Scientist: The starting design is an antibody Fv against NrdH-redoxin from Gammaproteobacteria, with each chain numbered sequentially.

The target is: MTPTLTVLSRPDCELCEYLGLALQQHLQGRAALVWRDVDEREDWQRRYGLKIPVVLDANGLVVMSGTFDAARLPPALR

The starting design is: VH: QVQLVQSGAEVKKPGASVKVSCKASGYSLFNHLMHWVRQAPGQRPEWMGWILTDQDVKKYSQKFQDRVNLTRDTSASTVFMELINLRFEDTAIYYCIRLRGHPPWGQGTLVTVSS VL: EIVLTQSPLSLPVTLGQPASISCRSSQDVKNFNGINNLNWFQQRPGQSPRRLIYKASNRASGVPDRFSGSGSGTDFTLRISRVEAEDIGVYYCMQSKNLILTFGQGTRLEIK

Here is the predicted structure of the unmutated complex.
């Protein structure tokens, strides 16, 4: 069973691409990355629109934002 | 509106080093990624690397990794590109780039390597 | 390394006529996030390059609508529907997949 992490981003966000690359390299398939546009939902836009990239867990809780930090991942994914 | 303003032209001898600055003029820019490229006369632009403006994360082109150093001064909204052990073929215009910028390219800094 | 190959390298065009520039990539320029990382830049004589198109088909702010980009897979095209005198310059495609930039050779557009 592969856990899912959601990456809130925008299509032309270079910092988001950096974070996604760092996650992909670290995780190596141990979690699936689901990319969502922060503007899809008003609550996301309000909370995260100026803070992207933002990584959410399956429960919608923030795991990390801005830059990659393996210590912020759930213990099974560190 | 943000402009990228680079330091002035430089003339250097082979074996010297050069440090080019790139300052965001206007509003301060946080959480951005700044690329550096150079363009030798009559040639296509050539990527040298990038640096995050407010964290010590960077990536260098394999061609330049032994000679380039990218640094930043976040409080001054400024990034720097240093190229060491200059050769004649390093004569080029050096640009900083923020791909989302308007305009995305700095004005360029001519570095001339001559004896 | 992703290599971009432009054609033609020299493009003389009659004022008011369309122009078309091809860019072929050695690899798919889509990132794992589905973004086409293909850009077009214009470099007028003596000036810094100016972005025309990003993500293959989106016009940058302030770019006239006579410029358009298209393409899929590894083949991309920049079109100018009606060439004007101010369009003289060199046009580059550039890819930014995985935050590594490579440029095409450039296409010199001149009014004949």
């Amino acid at each position: 069973m592969t856990p899912t992490l959601t990456v809130l981003s925008r299509p032309d966000c270079e910092l988001c691409e950096y974070l996604g690359l760092a996650l992909q390299q670290h995780l190596q398939g141990r979690a699936a990355l689901v990319w969502r546009d922060v503007d899809e939902r008003e609550d996301w836009q309000r909370r995260y629109g100026l803070k992207i990239p933002v990584v959410l867990d399956a429960n919608g809780l923030v795991v990390m934002s801005g830059t990659f930090d393996a210590a912020r991942l759930p213990p099974a994914l560190r | 509106q943000v402009q990228l303003v680079q330091s002035g032209a430089e003339v250097k001898k082979p074996g010297a080093s050069v440090k080019v600055s790139c300052k965001a003029s206007g509003y301060s820019l946080f959480n951005h990624l700044m690329h550096w490229v150079r363009q030798a006369p009559g040639q296509r632009p050539e990527w040298m690397g990038w640096i995050l403006t407010d964290q010590d994360v960077k990536k260098y082109s394999q061609k330049f990794q032994d000679r380039v150093n990218l640094t930043r001064d976040t409080s001054a909204s400024t990034v720097f590109m240093e190229l060491i052990n200059l050769r004649f073929e390093d004569t080029a215009i050096y640009y900083c780039i923020r791909l989302r910028g308007h305009p995305p390219w700095g004005q360029g800094t001519l570095v001339t390597v001559s004896s | 390394e992703i290599v971009l190959t432009q054609s033609p390298l020299s493009l003389p065009v009659t004022l008011g006529q369309p122009a078309s520039i091809s860019c072929r990539s050695s690899q798919d320029v889509k990132n794992f996030n589905g973004i086409n990382n293909l850009n077009w830049f214009q470099q007028r004589p003596g000036q810094s390059p100016r972005r025309l198109i990003y993500k293959a088909s989106n016009r940058a702010s302030g770019v006239p609508d006579r410029f358009s980009g298209s393409g899929s897979g590894t083949d991309f095209t920049l079109r100018i529907s009606r060439v004007e005198a101010e369009d003289i310059g060199v046009y580059y495609c550039m890819q930014s997949k995985n935050l590594i930039l490579t440029f095409g050779q450039g296409t010199r557009l001149e009014i004949k």

How does it sit?

Colleague: Mostly on the target helix that runs from E14 to Q24. The heavy chain surrounds target E14, L15 and Y18, with heavy-chain H35 hydrogen bonding to E14, and also reaches target loop residues D12 and T67. The light chain covers target P11, E17, G20, L21 and strand residue W35, while light-chain L99 lies against E14, E17, Y18 and L21. All the structures and binding effects we discuss are computed, not measured in a laboratory.

Scientist: What does heavy-chain L52->H in CDR-H2 do?

Colleague: It is computed to be unfavorable. The leucine rests on target Y18, whereas histidine meets target L15 and the antibody shifts. Heavy-chain V57 leaves Y18 for target T67, heavy-chain N31 loses L15, and light-chain I35 loses target P11. A flat, polar ring probably fits this hydrophobic spot less well.

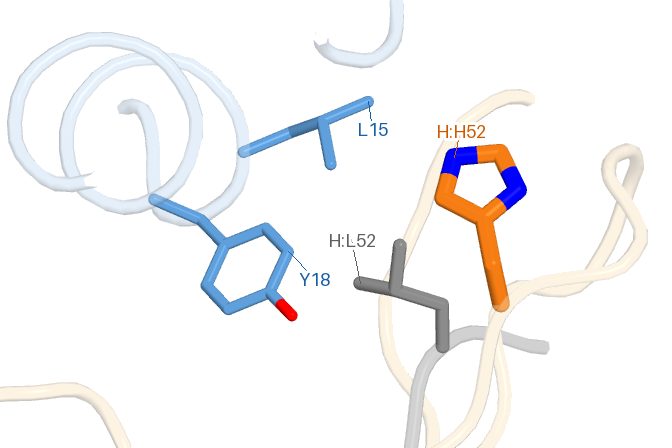
Heavy-chain L52->H near target L15 and Y18, with the old side chain gray, the new one orange and target residues blue. These views use one predicted model apiece and draw its polar contacts as dashes; the text goes by what most predictions agree on, which may be fewer bonds.

Scientist: What about heavy-chain L33->F in CDR-H1?

Colleague: That is computed to be neutral. Leucine touches target E14, and the larger ring adds L15 and Y18. Losses elsewhere may offset this: heavy-chain Q55 drops its hydrogen bond to target T67, heavy-chain V57 leaves Y18, and light-chain L99 leaves target L21. The starting design remains the baseline.

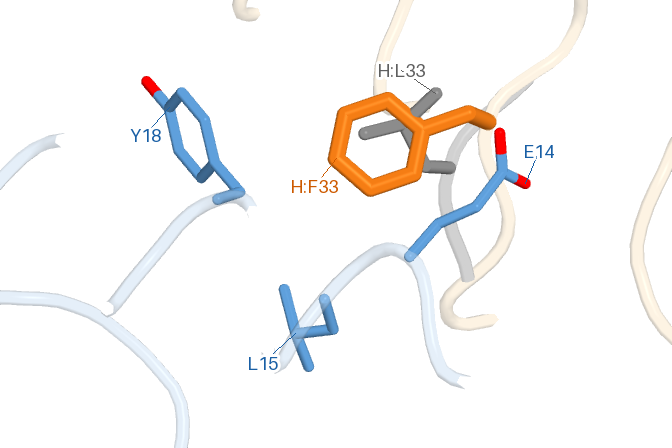
Heavy-chain L33->F with target E14, L15 and Y18.

Scientist: And light-chain N31->P with I35->R, both in CDR-L1?

Colleague: The pair makes little computed difference. Proline cannot donate the hydrogen bond that asparagine makes to target E17, and arginine lies against target P11 as isoleucine does. Target D12 loses its packing with heavy-chain R100 but gains a salt bridge to light-chain R51, contact with light-chain Y54 and a hydrogen bond from the heavy-chain G101 backbone. These changes may cancel.

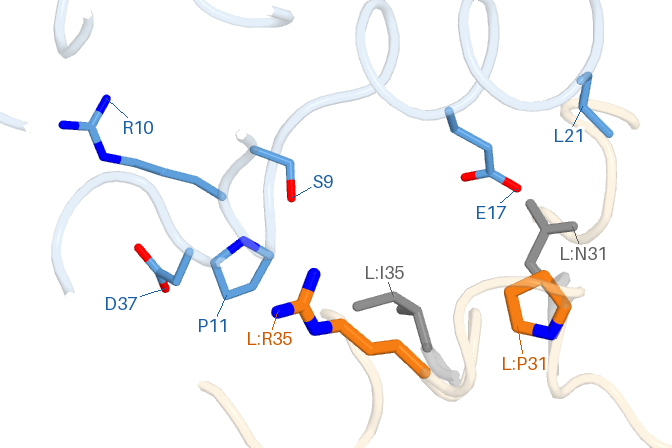
Light-chain N31->P and I35->R with target residues including P11 and E17.

Scientist: Suppose we combine light-chain F32->Y in CDR-L1 with Y54->Q in the light-chain framework.

Colleague: Predicted binding stays about level. Phenylalanine covers target G20, L21 and W35, but tyrosine keeps only W35. Position 54 goes from no stable contact to just brushing target D12. The contacts don't explain why leaving the helix costs so little.

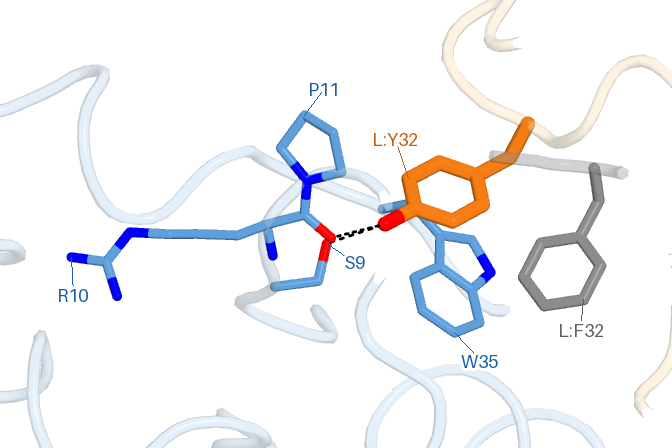
Light-chain F32->Y near target P11 and W35, with the old binder overlaid on the new pose.

Scientist: How does light-chain I35->N fare alongside N98->Y in CDR-L3?

Colleague: This mutant is computed to be neutral as well. Asparagine at 35 retains little of the isoleucine's contact with target P11. Tyrosine at 98 keeps the contact with target L21, and its backbone adds a hydrogen bond to E17, perhaps compensating.

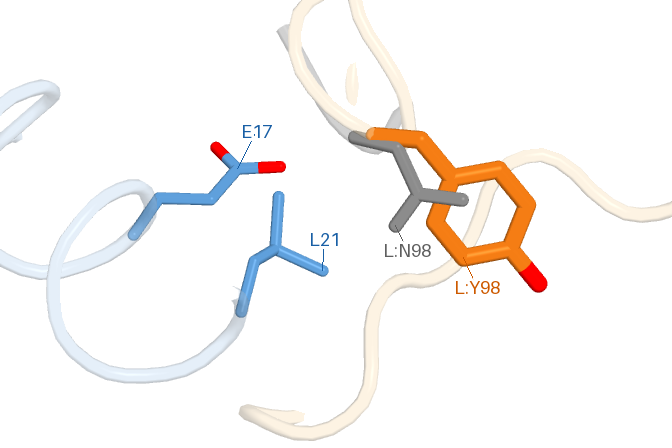
Light-chain N98->Y with target E17 and L21.

Scientist: What happens with heavy-chain L33->G and light-chain L99->I in CDR-L3?

Colleague: Together they are computed to be unfavorable. Glycine replaces packing against target E14 with a backbone hydrogen bond. Isoleucine keeps target Y18 but loses the leucine's contacts with E14, E17 and L21. The antibody moves, bringing heavy-chain W50 onto E14 while heavy-chain L52 leaves Y18 and Q55 loses its bond to target T67. Either the missing side chain or the altered branching could be responsible.

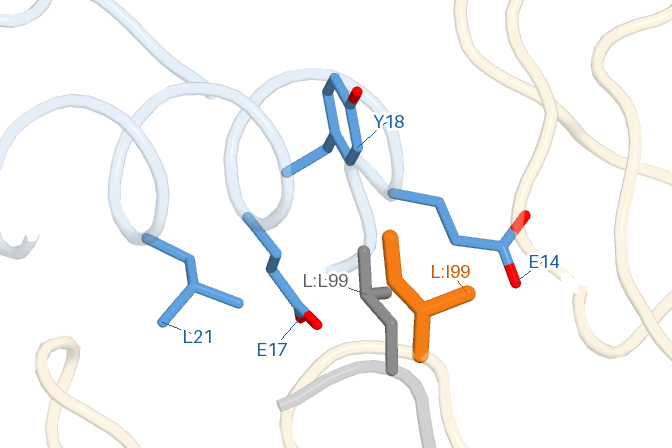
Light-chain L99->I with target E14, E17, Y18 and L21.

Scientist: In CDR-H3, what about heavy-chain L99->K with R100->L?

Colleague: The computed effect is negligible. Originally L99 sits against target E14 and R100 hydrogen bonds to the backbone of target D12. The new lysine only grazes those two acids, and the new leucine grazes E14. Light-chain I35 loses target P11, but light-chain R51 and Y54 engage D12, possibly making up the difference.

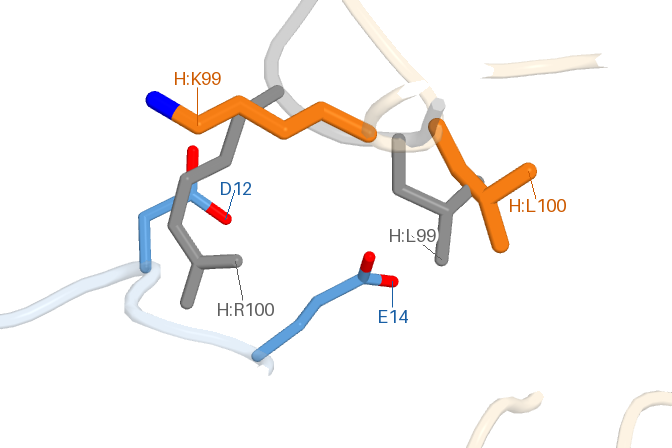
Heavy-chain L99->K and R100->L near target D12 and E14, with the old binder overlaid on the new pose.

Scientist: And light-chain I35->R with S96->R in CDR-L3?

Colleague: They are computed to be neither favorable nor unfavorable. R35 trades contact with target P11 for a hydrogen bond to the backbone of target R10. Where serine hardly reaches target E17, R96 forms salt bridges with D12, E14 and E17, and light-chain R51 also pairs with D12. The cost of stripping water from these charges may consume what their pairing gains.

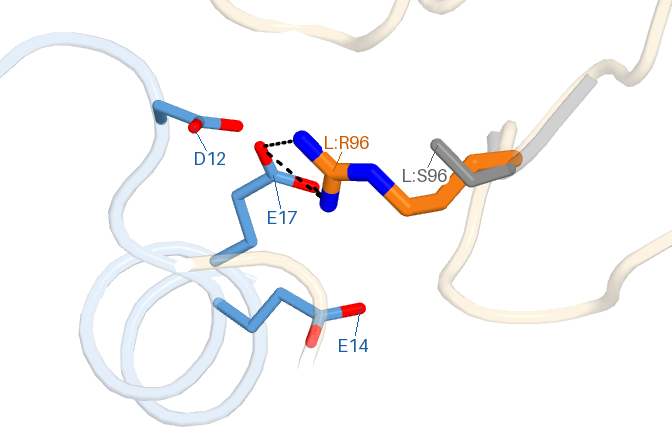
Light-chain S96->R with target D12, E14 and E17.

Scientist: What if heavy-chain L33->F is paired with heavy-chain R100->H?

Colleague: That combination is computed to be favorable and becomes the baseline. F33 again extends from target E14 to L15 and Y18. Histidine gives up the arginine's hydrogen bond to the target D12 backbone but lies against both D12 and E14, while light-chain K55 gains a salt bridge with D12. Heavy-chain Q55 loses its bond to target T67, and light-chain L99 loses L21. Since F33 alone is neutral, the gain appears to need the compact histidine, either by itself or together with F33.

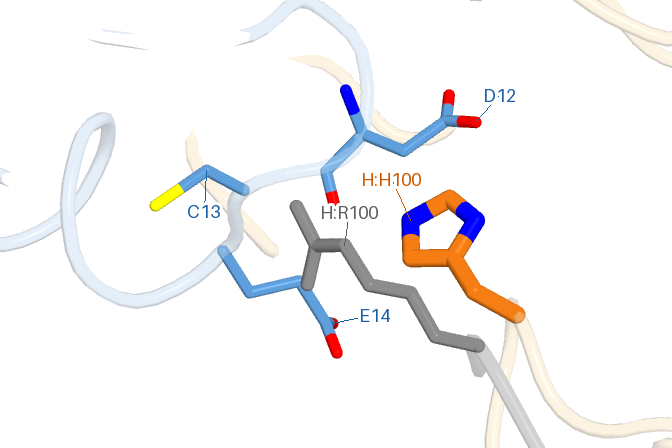
Heavy-chain R100->H with target D12, C13 and E14.

Scientist: On that baseline, what does light-chain N33->M in CDR-L1 do?

Colleague: It is computed to be favorable, so it carries forward too. Both side chains touch target W35, so no new partner explains the gain. Flexible, nonpolar methionine plausibly fits the indole ring better than a polar amide does.

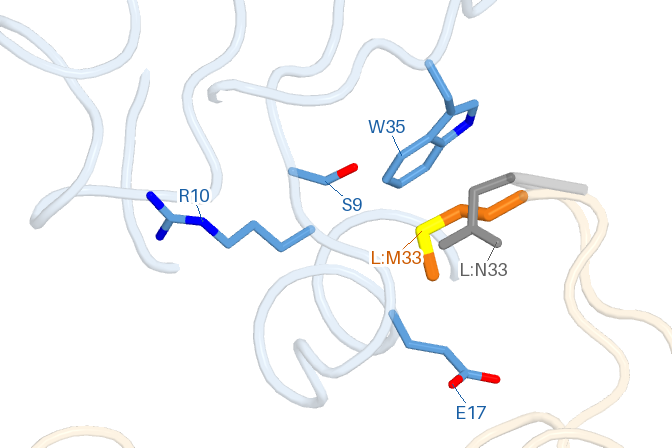
Light-chain N33->M with target S9, R10, E17 and W35.

Scientist: How about light-chain L99->D?

Colleague: The mutation is computed to be strongly unfavorable. Leucine nestles against target E14, E17 and Y18, but with aspartate the antibody has no reliably predicted placement. The likely cause is lost hydrophobic packing, combined with a negative charge next to the glutamates.

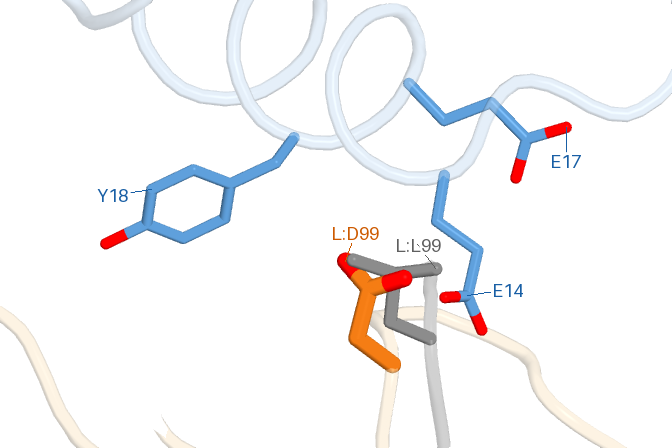
Light-chain L99->D with target E14, E17 and Y18.

Scientist: And light-chain N31->M with N98->Y?

Colleague: These are computed to be about even with the baseline. N31 by now only skims target E17, and methionine makes fuller contact. Tyrosine at 98 repeats what asparagine does in this baseline, bonding to E17 through its backbone and touching target L21. Heavy-chain V57 loses target Y18, which may offset any gain.

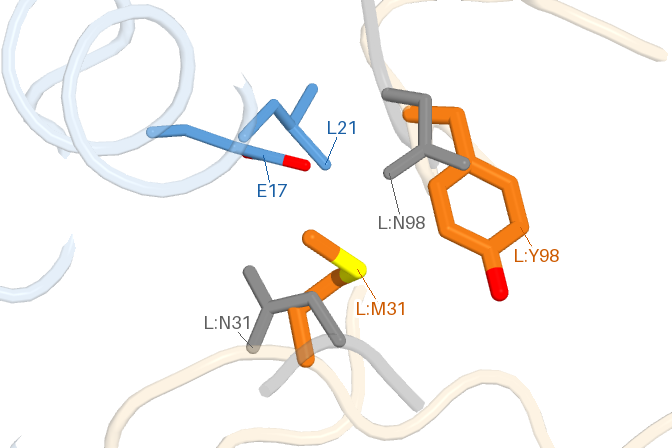
Light-chain N31->M and N98->Y with target E17 and L21.

Scientist: What comes of heavy-chain F33->Q with light-chain I35->E?

Colleague: This mutant is computed to be very unfavorable. In the baseline, F33 covers target E14, L15 and Y18, and I35 touches P11. The mutant's position on the target is too uncertain to read contacts from. Glutamine removes a hydrophobic ring and glutamate adds negative charge near an acidic surface, so either could contribute.

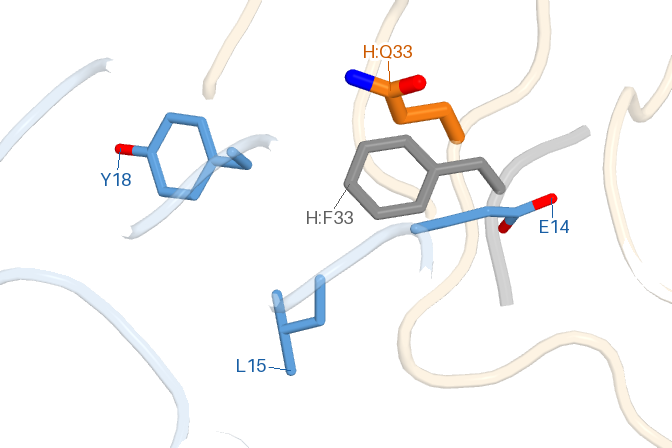
Heavy-chain F33->Q with target E14, L15 and Y18.

Scientist: What about light-chain F32->Y together with light-chain L99->V?

Colleague: They are computed to be unfavorable by a wide margin. Tyrosine holds target W35 but gives up the phenylalanine's contacts with E17, G20 and L21. The shorter valine keeps target E14 and loses E17 and Y18, and heavy-chain V57 also leaves Y18. A new hydrogen bond from light-chain N37 to E17 does not rescue it. Y32 is tolerated in the earlier pair, which points toward valine, but the baseline differs and neither mutation is isolated.

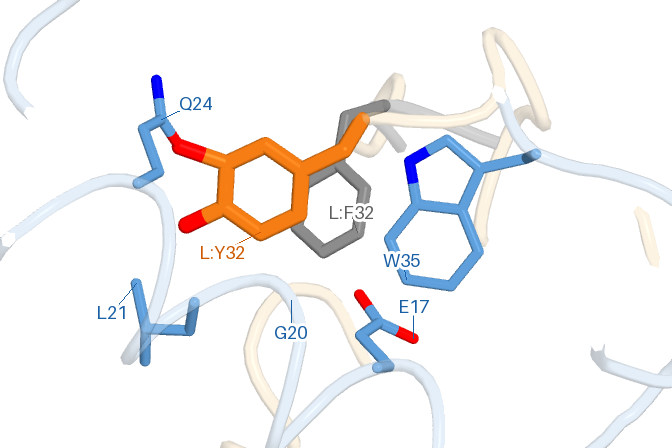
Light-chain F32->Y with target E17, G20, L21, Q24 and W35.

Scientist: And light-chain F32->I with N98->D?

Colleague: This pair is computed to be favorable and joins the baseline. Isoleucine keeps target E17, G20, L21 and W35, adds Q24, and hydrogen bonds to W35 through its own backbone. Light-chain N31 also bonds to E17. D98 preserves the asparagine's backbone bond to E17 and contact with L21, though it puts like charges close together. The fit of I32 is a plausible source of the gain, but the mutations are not separated.

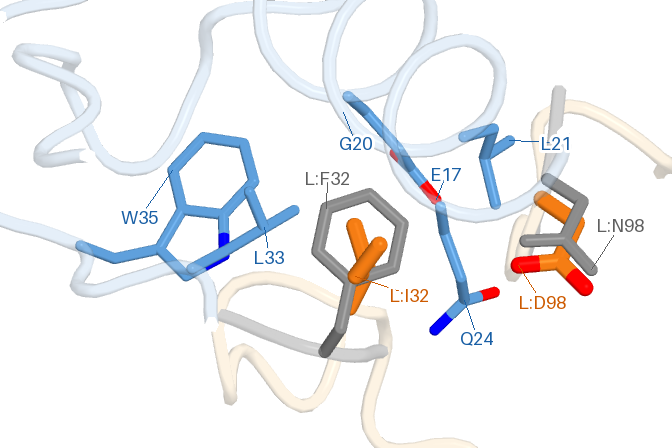
Light-chain F32->I and N98->D with target residues including E17, L21, Q24 and W35.

Scientist: What do heavy-chain Q55->E in CDR-H2 and light-chain D98->T do?

Colleague: Their computed effect is neutral, so the baseline stays. Q55 hydrogen bonds to target T67 in this baseline, while glutamate merely rests against it. Threonine removes the like charge beside target E17 and keeps the backbone bond and the L21 contact. The effects may cancel, or both may be small.

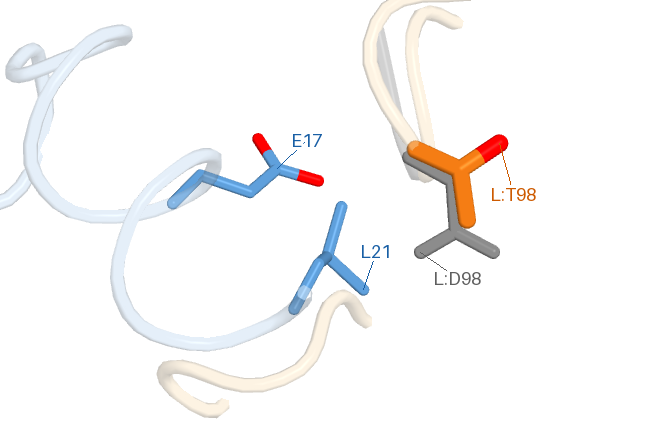
Light-chain D98->T with target E17 and L21.

Scientist: Which design is best overall?

Colleague: The one carrying heavy-chain L33->F and R100->H with light-chain F32->I, N33->M and N98->D. It is predicted to bind far better than the starting design, and its interface is modelled with confidence.

Its sequence is: VH: QVQLVQSGAEVKKPGASVKVSCKASGYSLFNHFMHWVRQAPGQRPEWMGWILTDQDVKKYSQKFQDRVNLTRDTSASTVFMELINLRFEDTAIYYCIRLHGHPPWGQGTLVTVSS VL: EIVLTQSPLSLPVTLGQPASISCRSSQDVKNIMGINNLNWFQQRPGQSPRRLIYKASNRASGVPDRFSGSGSGTDFTLRISRVEAEDIGVYYCMQSKDLILTFGQGTRLEIK

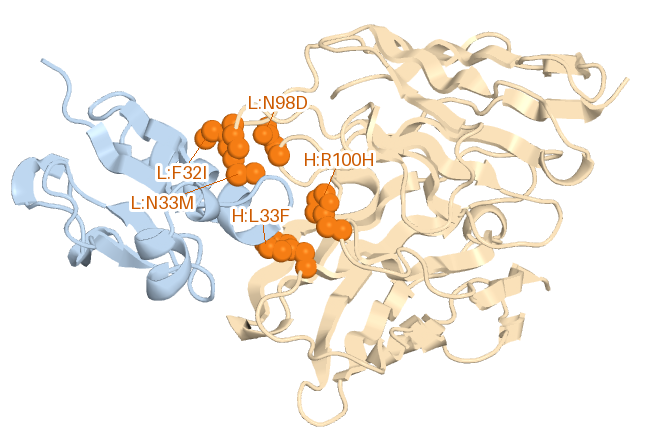
The final complex, with the target pale blue, the binder pale orange and side chains that differ from the start as orange spheres.

Scientist: So what does this target want from a binder?

Colleague: The predictions favor close, largely nonpolar packing along its helix. On the heavy chain, that means F33 over target E14, L15 and Y18, paired with H100 against D12 and E14. Heavy-chain W50, L52 and V57 supply hydrophobic cover for L15 and Y18, while H35 hydrogen bonds to E14.

On the light chain, they favor leucine at 99 against target E14, E17 and Y18, isoleucine at 32 between the helix and target W35, and methionine at 33 against W35. Light-chain position 98 accepts varied side chains, probably because its hydrogen bond uses the backbone.

Avoid aspartate at light-chain 99 and histidine at heavy-chain 52. Be wary of isoleucine or valine at light-chain 99, glycine or glutamine at heavy-chain 33, and glutamate at light-chain 35, although these appear only in unfavorable pairs. Despite the target's acidic patch, the mutants that add arginine or lysine bring no predicted gain, so shape seems a better guide here than added charge.